Mutations in a minibinder against the putative enoyl-CoA hydratase echA8

The target was the putative enoyl-CoA hydratase echA8 from Burkholderiales, possibly a single domain of it.

Target sequence: MSGSLHFARDPADPRIGVLTLSNAGKLNAIGVAMWRELGTLAATLDALQPTLHAVIVRGEGGDFAAGADIAEFPAHRFSTQALRDYHERLVAPALHALLATDVPLVAQIEGGCIGGGLEIAACCDLRIARRGARFGIPIAHLGFRWRPTNLRWC

Starting binder sequence: MVRLELGDFAEVTRRLIEALARGEPPLLITDDPGKAIREVIRVLREIYEYYAERGLPLVPWKPPRRRRR

Modelled complex:
Amino acid sequence: MSGSLHFARDPADPRIGVLTLSNAGKLNAIGVAMWRELGTLAATLDALQPTLHAVIVRGEGGDFAAGADIAEFPAHRFSTQALRDYHERLVAPALHALLATDVPLVAQIEGGCIGGGLEIAACCDLRIARRGARFGIPIAHLGFRWRPTNLRWC
Amino acid sequence: MVRLELGDFAEVTRRLIEALARGEPPLLITDDPGKAIREVIRVLREIYEYYAERGLPLVPWKPPRRRRR
């Protein structure tokens, strides 16, 4: 899985950080490396807090994050155990790191916000979406009783 | 999830603050999120600074209902 995160201070107001989700050609699907980078980066934000007041989370191009991650591919015939291990070892730690920071996180949502993208956006403090943005649960997580009504605890 | 339609930025900011005070995770809808997001951050930061200068611990923009771990 490829893709990257890019973090930089906003040139117009350096107290604002901009975290960009990028996986060109894959609608910014959140790959393994991106989940690891996200957890690492989120864990560092509090140390920047005297000069960092908020972080905007957005996607590169016309979508927030709408591509299928590894758990949502048609070959998602991974065992239930393998899917649970993937989420518990990789996805959940990254989402918990987002929830743990005291730096306010604001999701800027355009286009699709689906699967891993929805999970990230739900763990932000605020979500600002363009009219017509699309939100969808991760298909691979339906068997784990993931539901839209549970977004508030993510 | 609180769905807020942006027709008047001042009104959306007020409703955002109210939603945060109720512990409801807000979702703001706009025709121009790039423009709106910085204005919302600016307003919430001003409110935060107002309370911080006065020793008031409430930070509406980062509500206590968030897990503090």

All structures and changes in binding described here were computed, and none was measured.

The first variant put isoleucine in place of the binder's Arg3 and alanine in place of Ile37, and predicted affinity was far higher. Position 3 made no lasting contact either way. Ile37, in the second helix, had lain against the target's Ile56, Val106, Gln108 and Ile128; alanine reached only Ile56, while the binder's Arg38 gained contact with target Ile16. A smaller side chain may have let the helix settle better, although neither mutation was tested alone. Both were carried forward.

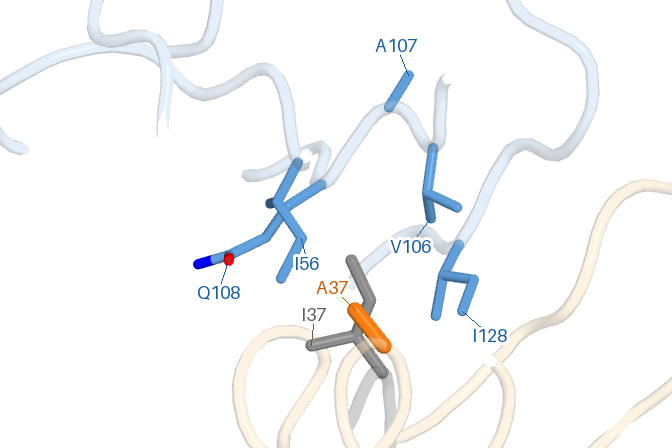
Alanine (orange) in place of the binder's Ile37 (gray), with target residues including Ile56, Val106, Gln108 and Ile128 in blue. Only one of the repeated predictions is pictured each time, with dashes for its possible hydrogen bonds; only those that persist from model to model count as bonds in the text.

Aspartate in place of Pro26, with methionine in place of Lys62, was expected to hurt. Position 26 only grazed the target before and after. Lys62, in the binder's tail, had formed a salt bridge with the target's Asp125 and a hydrogen bond to the Thr101 backbone. Methionine can make neither, which may explain why the binder shifted. The variant was dropped.

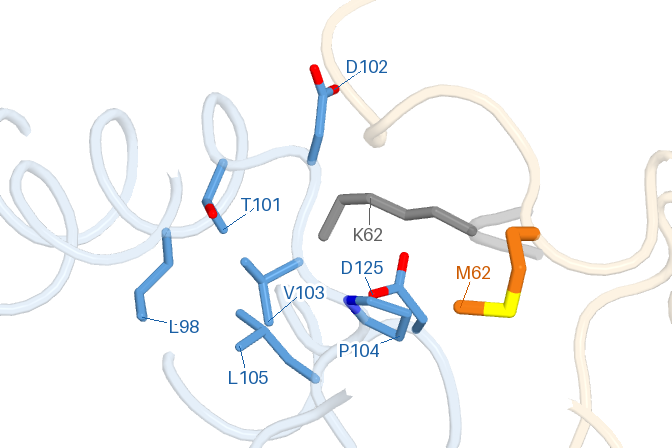
Methionine in place of Lys62, near the target's Thr101, Asp102 and Asp125.

With tryptophan in place of Met1, glutamate in place of Ile29 and aspartate in place of Thr30, computed binding went down sharply. No reliable placement of the binder emerged. Met1 had touched the target's Trp153, while Ile29 and Thr30 belonged to the binder's second strand, which paired with the target's backbone at Arg127, Ala129 and Arg131. Acidic residues, especially aspartate, favor strands less and may have disturbed that pairing.

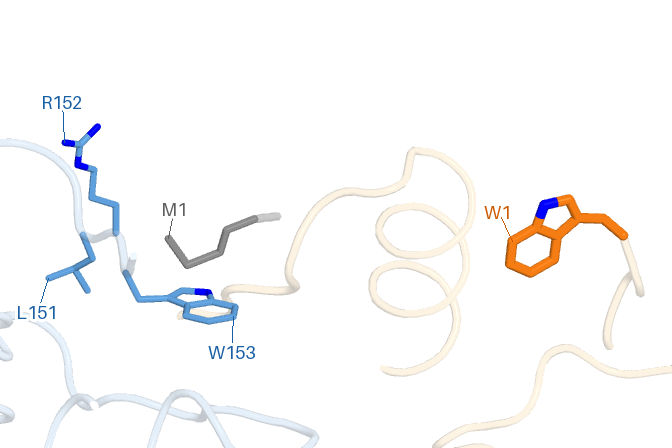
Tryptophan in place of Met1, laid onto the earlier pose, near the target's Leu151, Arg152 and Trp153.

Leucine in place of Met1, tryptophan in place of Leu27 and tyrosine in place of Thr30 were together predicted to be very harmful. Trp27 kept leucine's contacts with the target's Arg127 and Phe135 and added Leu151. However, Leu1 lost target Trp153, Tyr30 lost the backbone hydrogen bond to target Arg131, and the binder's Val40 left target Ile128. The bulky aromatic rings may have unsettled the strand.

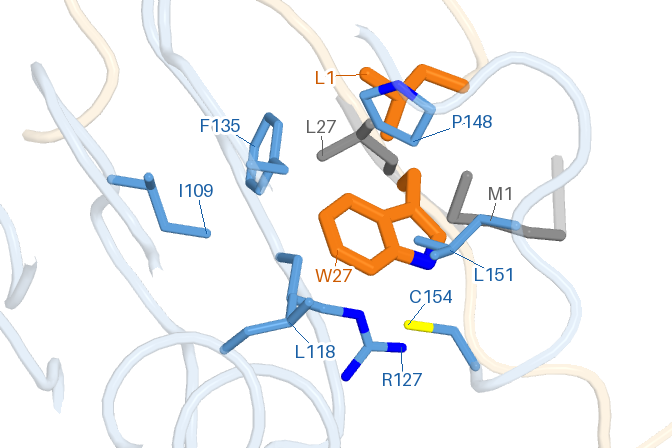
Tryptophan in place of Leu27 and leucine in place of Met1, with the target's Arg127, Phe135 and Leu151.

Threonine in place of Val2 and lysine in place of Arg66 left predicted affinity about the same. Neither position engaged the target consistently, before or after. A salt bridge appeared between the binder's Arg42 and the target's Asp13 without evident benefit, and the best design so far was retained.

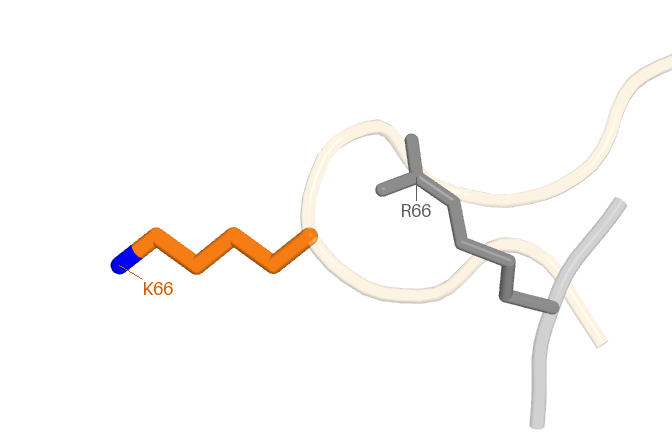
Lysine in place of Arg66, with the old binder laid onto the new pose and no target residue close enough to draw.

Computed binding went down with phenylalanine in place of both Ile3 and Leu28. Phe3 only brushed the target's Arg131. Phe28 preserved leucine's backbone hydrogen bonds to target Arg127 and Ala129 and its contact with Ile128. The contacts did not readily explain the decline, and the pair was set aside.

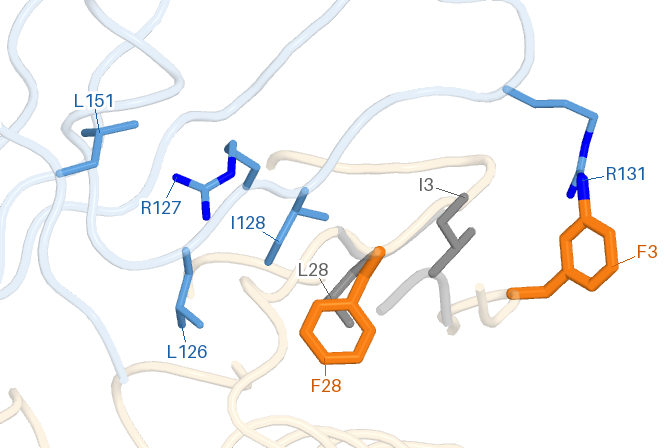
Phenylalanine in place of Leu28 and Ile3, near the target's Arg127, Ile128 and Arg131.

Tyrosine in place of Trp61, combined with lysine in place of Pro63, lowered predicted affinity. Trp61 had rested against the target's Pro104, whereas tyrosine found no stable partner, and position 63 had none in either form. The binder moved, and its Lys62 lost contact with target Thr101 and Asp102. The large indole ring, the rigid proline or both may have held the tail in position.

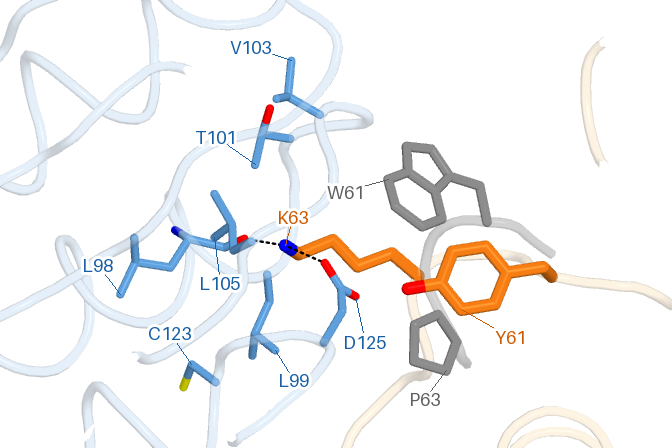
Tyrosine in place of Trp61 and lysine in place of Pro63, with the old binder laid onto the new pose, near the target's Thr101, Val103 and Asp125.

Serine in place of Thr30 and leucine in place of Pro63 were predicted to be harmless, but brought no clear gain and were not kept. Ser30 retained the backbone hydrogen bond to the target's Ala129 and lost that to Arg131. Leu63 skimmed target Asp125, and the binder's Arg65 gained a salt bridge with target Asp102. The lost hydrogen bond was thus dispensable or compensated, and probably did not by itself explain the Tyr30 result.

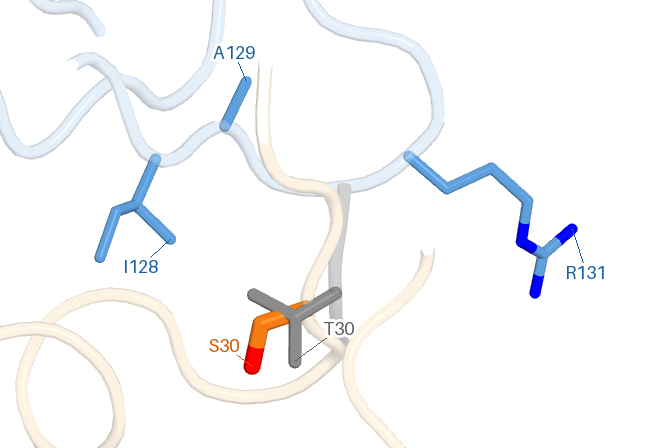
Serine in place of Thr30, beside the target's Ile128, Ala129 and Arg131.

A variant with tyrosine in place of Met1 and aspartate in place of Pro33 had far lower predicted affinity. Its position on the target could not be modelled with confidence. Met1 had touched target Trp153, and Pro33, at the start of the second helix, had nestled among target Gln108, Glu110, Ile128 and Arg130. Aspartate would bring a negative charge near Glu110, a plausible but unisolated cause.

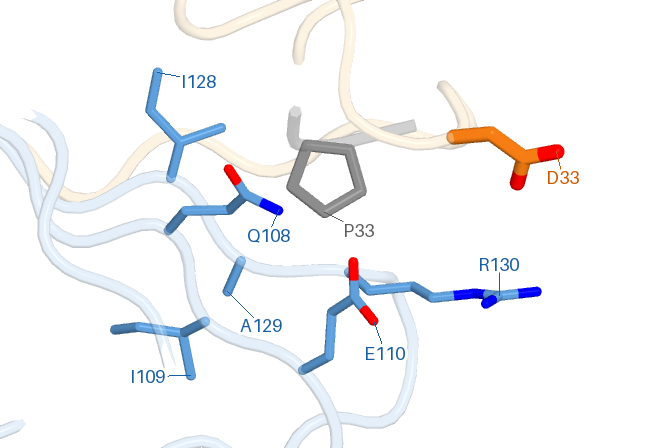
Aspartate in place of Pro33, laid onto the earlier pose, among the target's Gln108, Glu110, Ile128 and Arg130.

Valine in place of Pro26, lysine in place of Arg65 and leucine in place of Arg69 were expected to help. Pro26 had hardly reached the target's Arg127; valine touched target Leu126 and hydrogen-bonded to the Arg127 backbone. Unlike proline, valine has a backbone NH, and its branched side chain suits a strand. Lys65 contacted target Ala100 and Asp102, giving up arginine's hydrogen bond to the Cys124 backbone but escaping the like charge of Arg127. Position 69 remained free. Better strand pairing or less repulsion could account for the gain, and this became the best design so far.

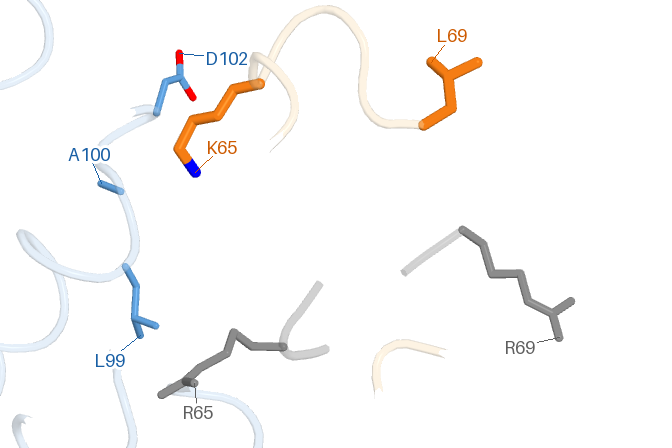
Lysine in place of Arg65 and leucine in place of Arg69, with the old binder laid onto the new pose, and the target's Leu99, Ala100 and Asp102.

With threonine in place of Asp31 and phenylalanine in place of Pro33, computed binding went down steeply. Threonine lost aspartate's salt bridge to the target's Arg131 and the backbone hydrogen bond to Arg130. Phe33 kept proline's contacts and added target Ile109, but the ring may have been too large for the site. Neither mutation was adopted.

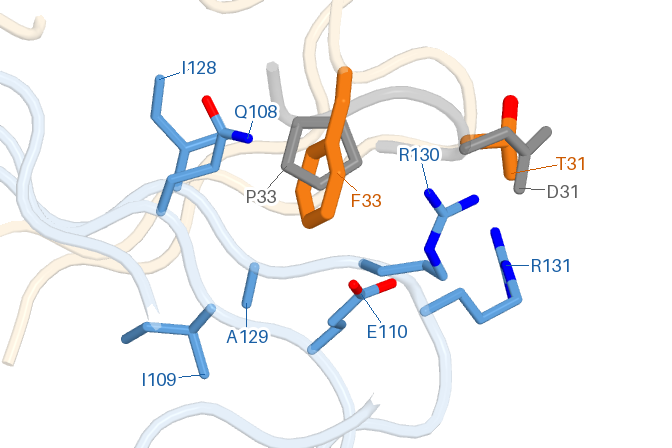
Phenylalanine in place of Pro33 and threonine in place of Asp31, with the target's Ile109, Glu110, Arg130 and Arg131.

Glutamine in place of Pro25 and isoleucine in place of Leu28 raised predicted affinity. Gln25, in the loop before the second strand, approached the target only lightly, as proline had. Ile28 reproduced leucine's contacts with target Leu126 and Ile128 and its backbone pairing. The contacts left the gain unexplained, though isoleucine's preference for strands may have contributed. Both mutations joined the best design so far.

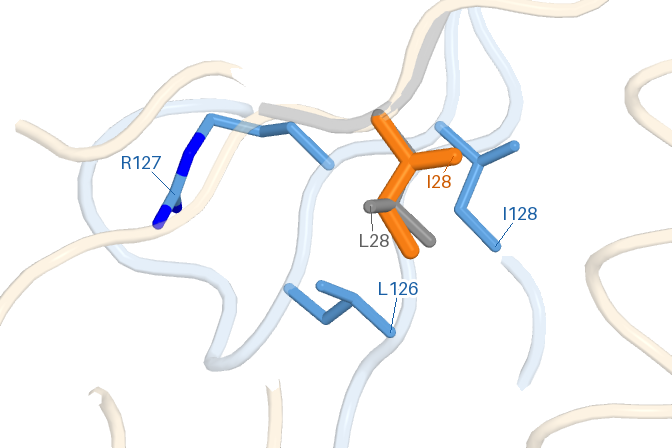
Isoleucine in place of Leu28, against the target's Leu126, Arg127 and Ile128.

Glycine in place of Glu5, along with leucine in place of Arg38, was predicted to be harmful. Glu5 had formed a salt bridge with the target's Arg131, and Arg38 with the target's Asp10. Neither survived, although Leu38 still lay against target Ile16 and Ile56. Nonpolar contact apparently did not make up for the lost charge pairing, and glycine may also have loosened the first strand.

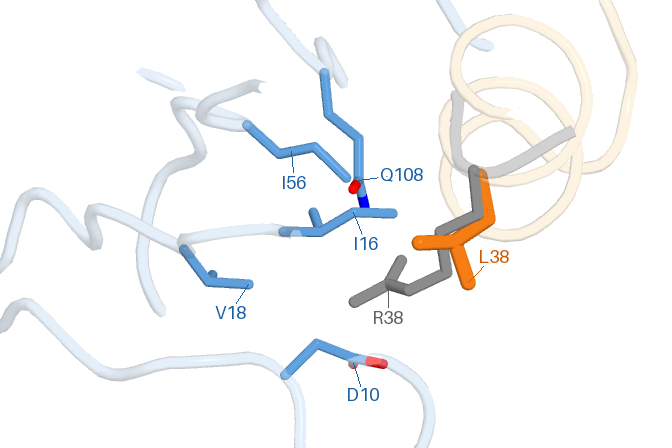
Leucine in place of Arg38, near the target's Asp10, Ile16 and Ile56.

Predicted affinity was lower with serine in place of Pro33 and valine in place of Ile41. Serine hydrogen-bonded to the target's Gln108 and Glu110 but no longer reached Ile128 or Ala129, and the binder's Asp31 lost its hydrogen bond to target Arg130. Val41 still met target Ile16, Ala54, Ile56 and Val106, perhaps less snugly. The new polar bonds seemed insufficient to offset the loss of close packing.

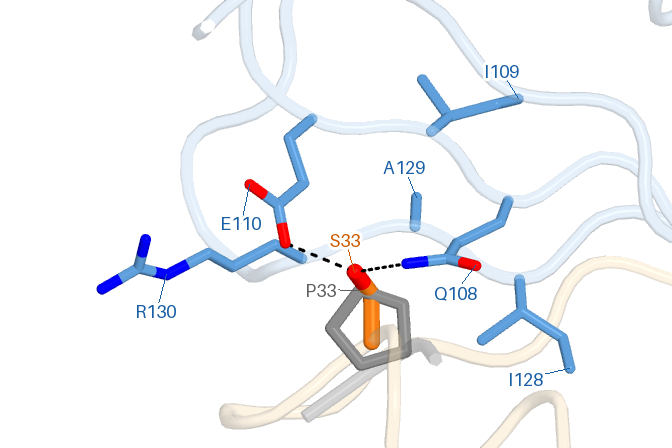
Serine in place of Pro33, beside the target's Gln108, Glu110 and Ile128.

Asparagine in place of Pro33 and glutamine in place of Arg42 were expected to hurt considerably. Asn33 hydrogen-bonded to the target's Ile109 backbone but lost Glu110 and Ala129, and the binder's Asp31 again lost its bond to target Arg130. Gln42 gave up the salt bridge to target Asp13. That bridge had appeared earlier without evident benefit, so the loss of proline was the likelier cause.

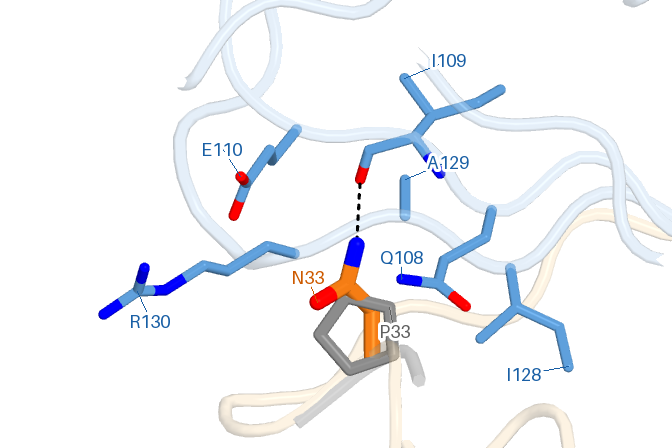
Asparagine in place of Pro33, among the target's Gln108, Ile109, Ile128 and Arg130.

Serine in place of Thr30, glycine in place of Val40 and lysine in place of Arg66 sent computed binding down. Ser30 again lost its bond to the target's Arg131, and Lys66 stayed free. Gly40 lost valine's contact with target Ile128, and the binder's Pro33 withdrew from target Gln108, Ile128 and Ala129. Because Ser30 and Lys66 had each been tolerated in earlier variants, suspicion fell on glycine, which removes a hydrophobic side chain and tends to weaken helices.

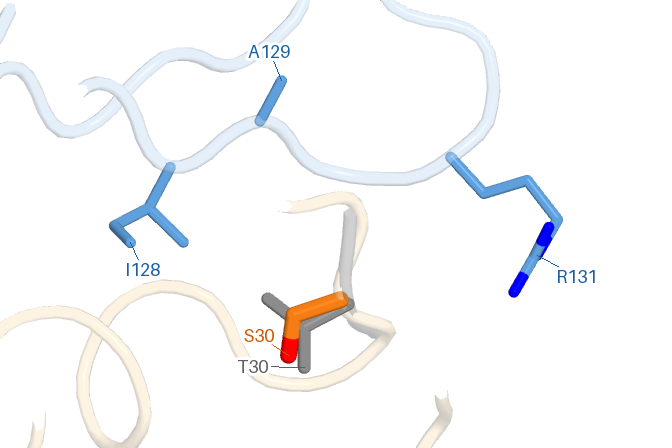
Serine in place of Thr30, next to the target's Ile128, Ala129 and Arg131.

The best design overall carried Ile3, Gln25, Val26, Ile28, Ala37, Lys65 and Leu69. Its interface was modelled with confidence, and its predicted affinity was far higher than that of the starting binder.

Final binder sequence: MVILELGDFAEVTRRLIEALARGEQVLIITDDPGKAAREVIRVLREIYEYYAERGLPLVPWKPPKRRRL

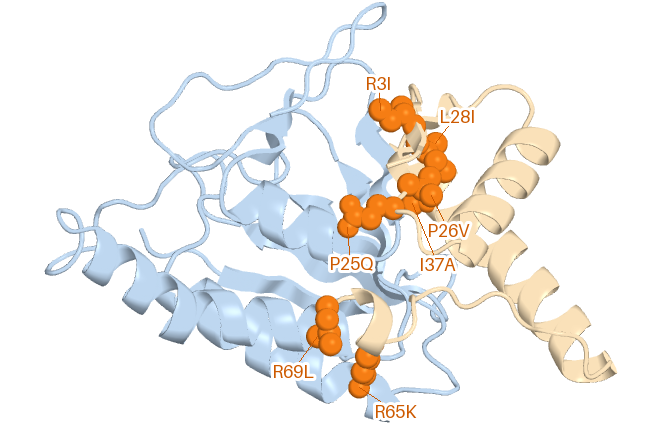
The final complex, with the target in pale blue, the binder in pale orange and side chains that differ from the start as orange spheres.

The predictions favored a binder whose residues 26 to 30 paired as a strand with the target's Arg127 to Arg131, with branched, nonpolar Val26 and Ile28 against target Leu126 and Ile128. In the second helix, they favored proline at 33, a small residue at 37, and hydrophobic Val40 and Ile41 facing the target's Ile128 and Ile56. Around this core, the preferred designs kept Glu5 and Asp31 near target Arg131, Arg38 near target Asp10, Trp61 against target Pro104, and Lys62 near target Asp125. The predictions disfavored variants that put acidic or aromatic residues in the pairing strand, introduced glycine at 5 or 40, or replaced Met1 or Pro33. Since mutations were always made in groups, each of these preferences remains an inference.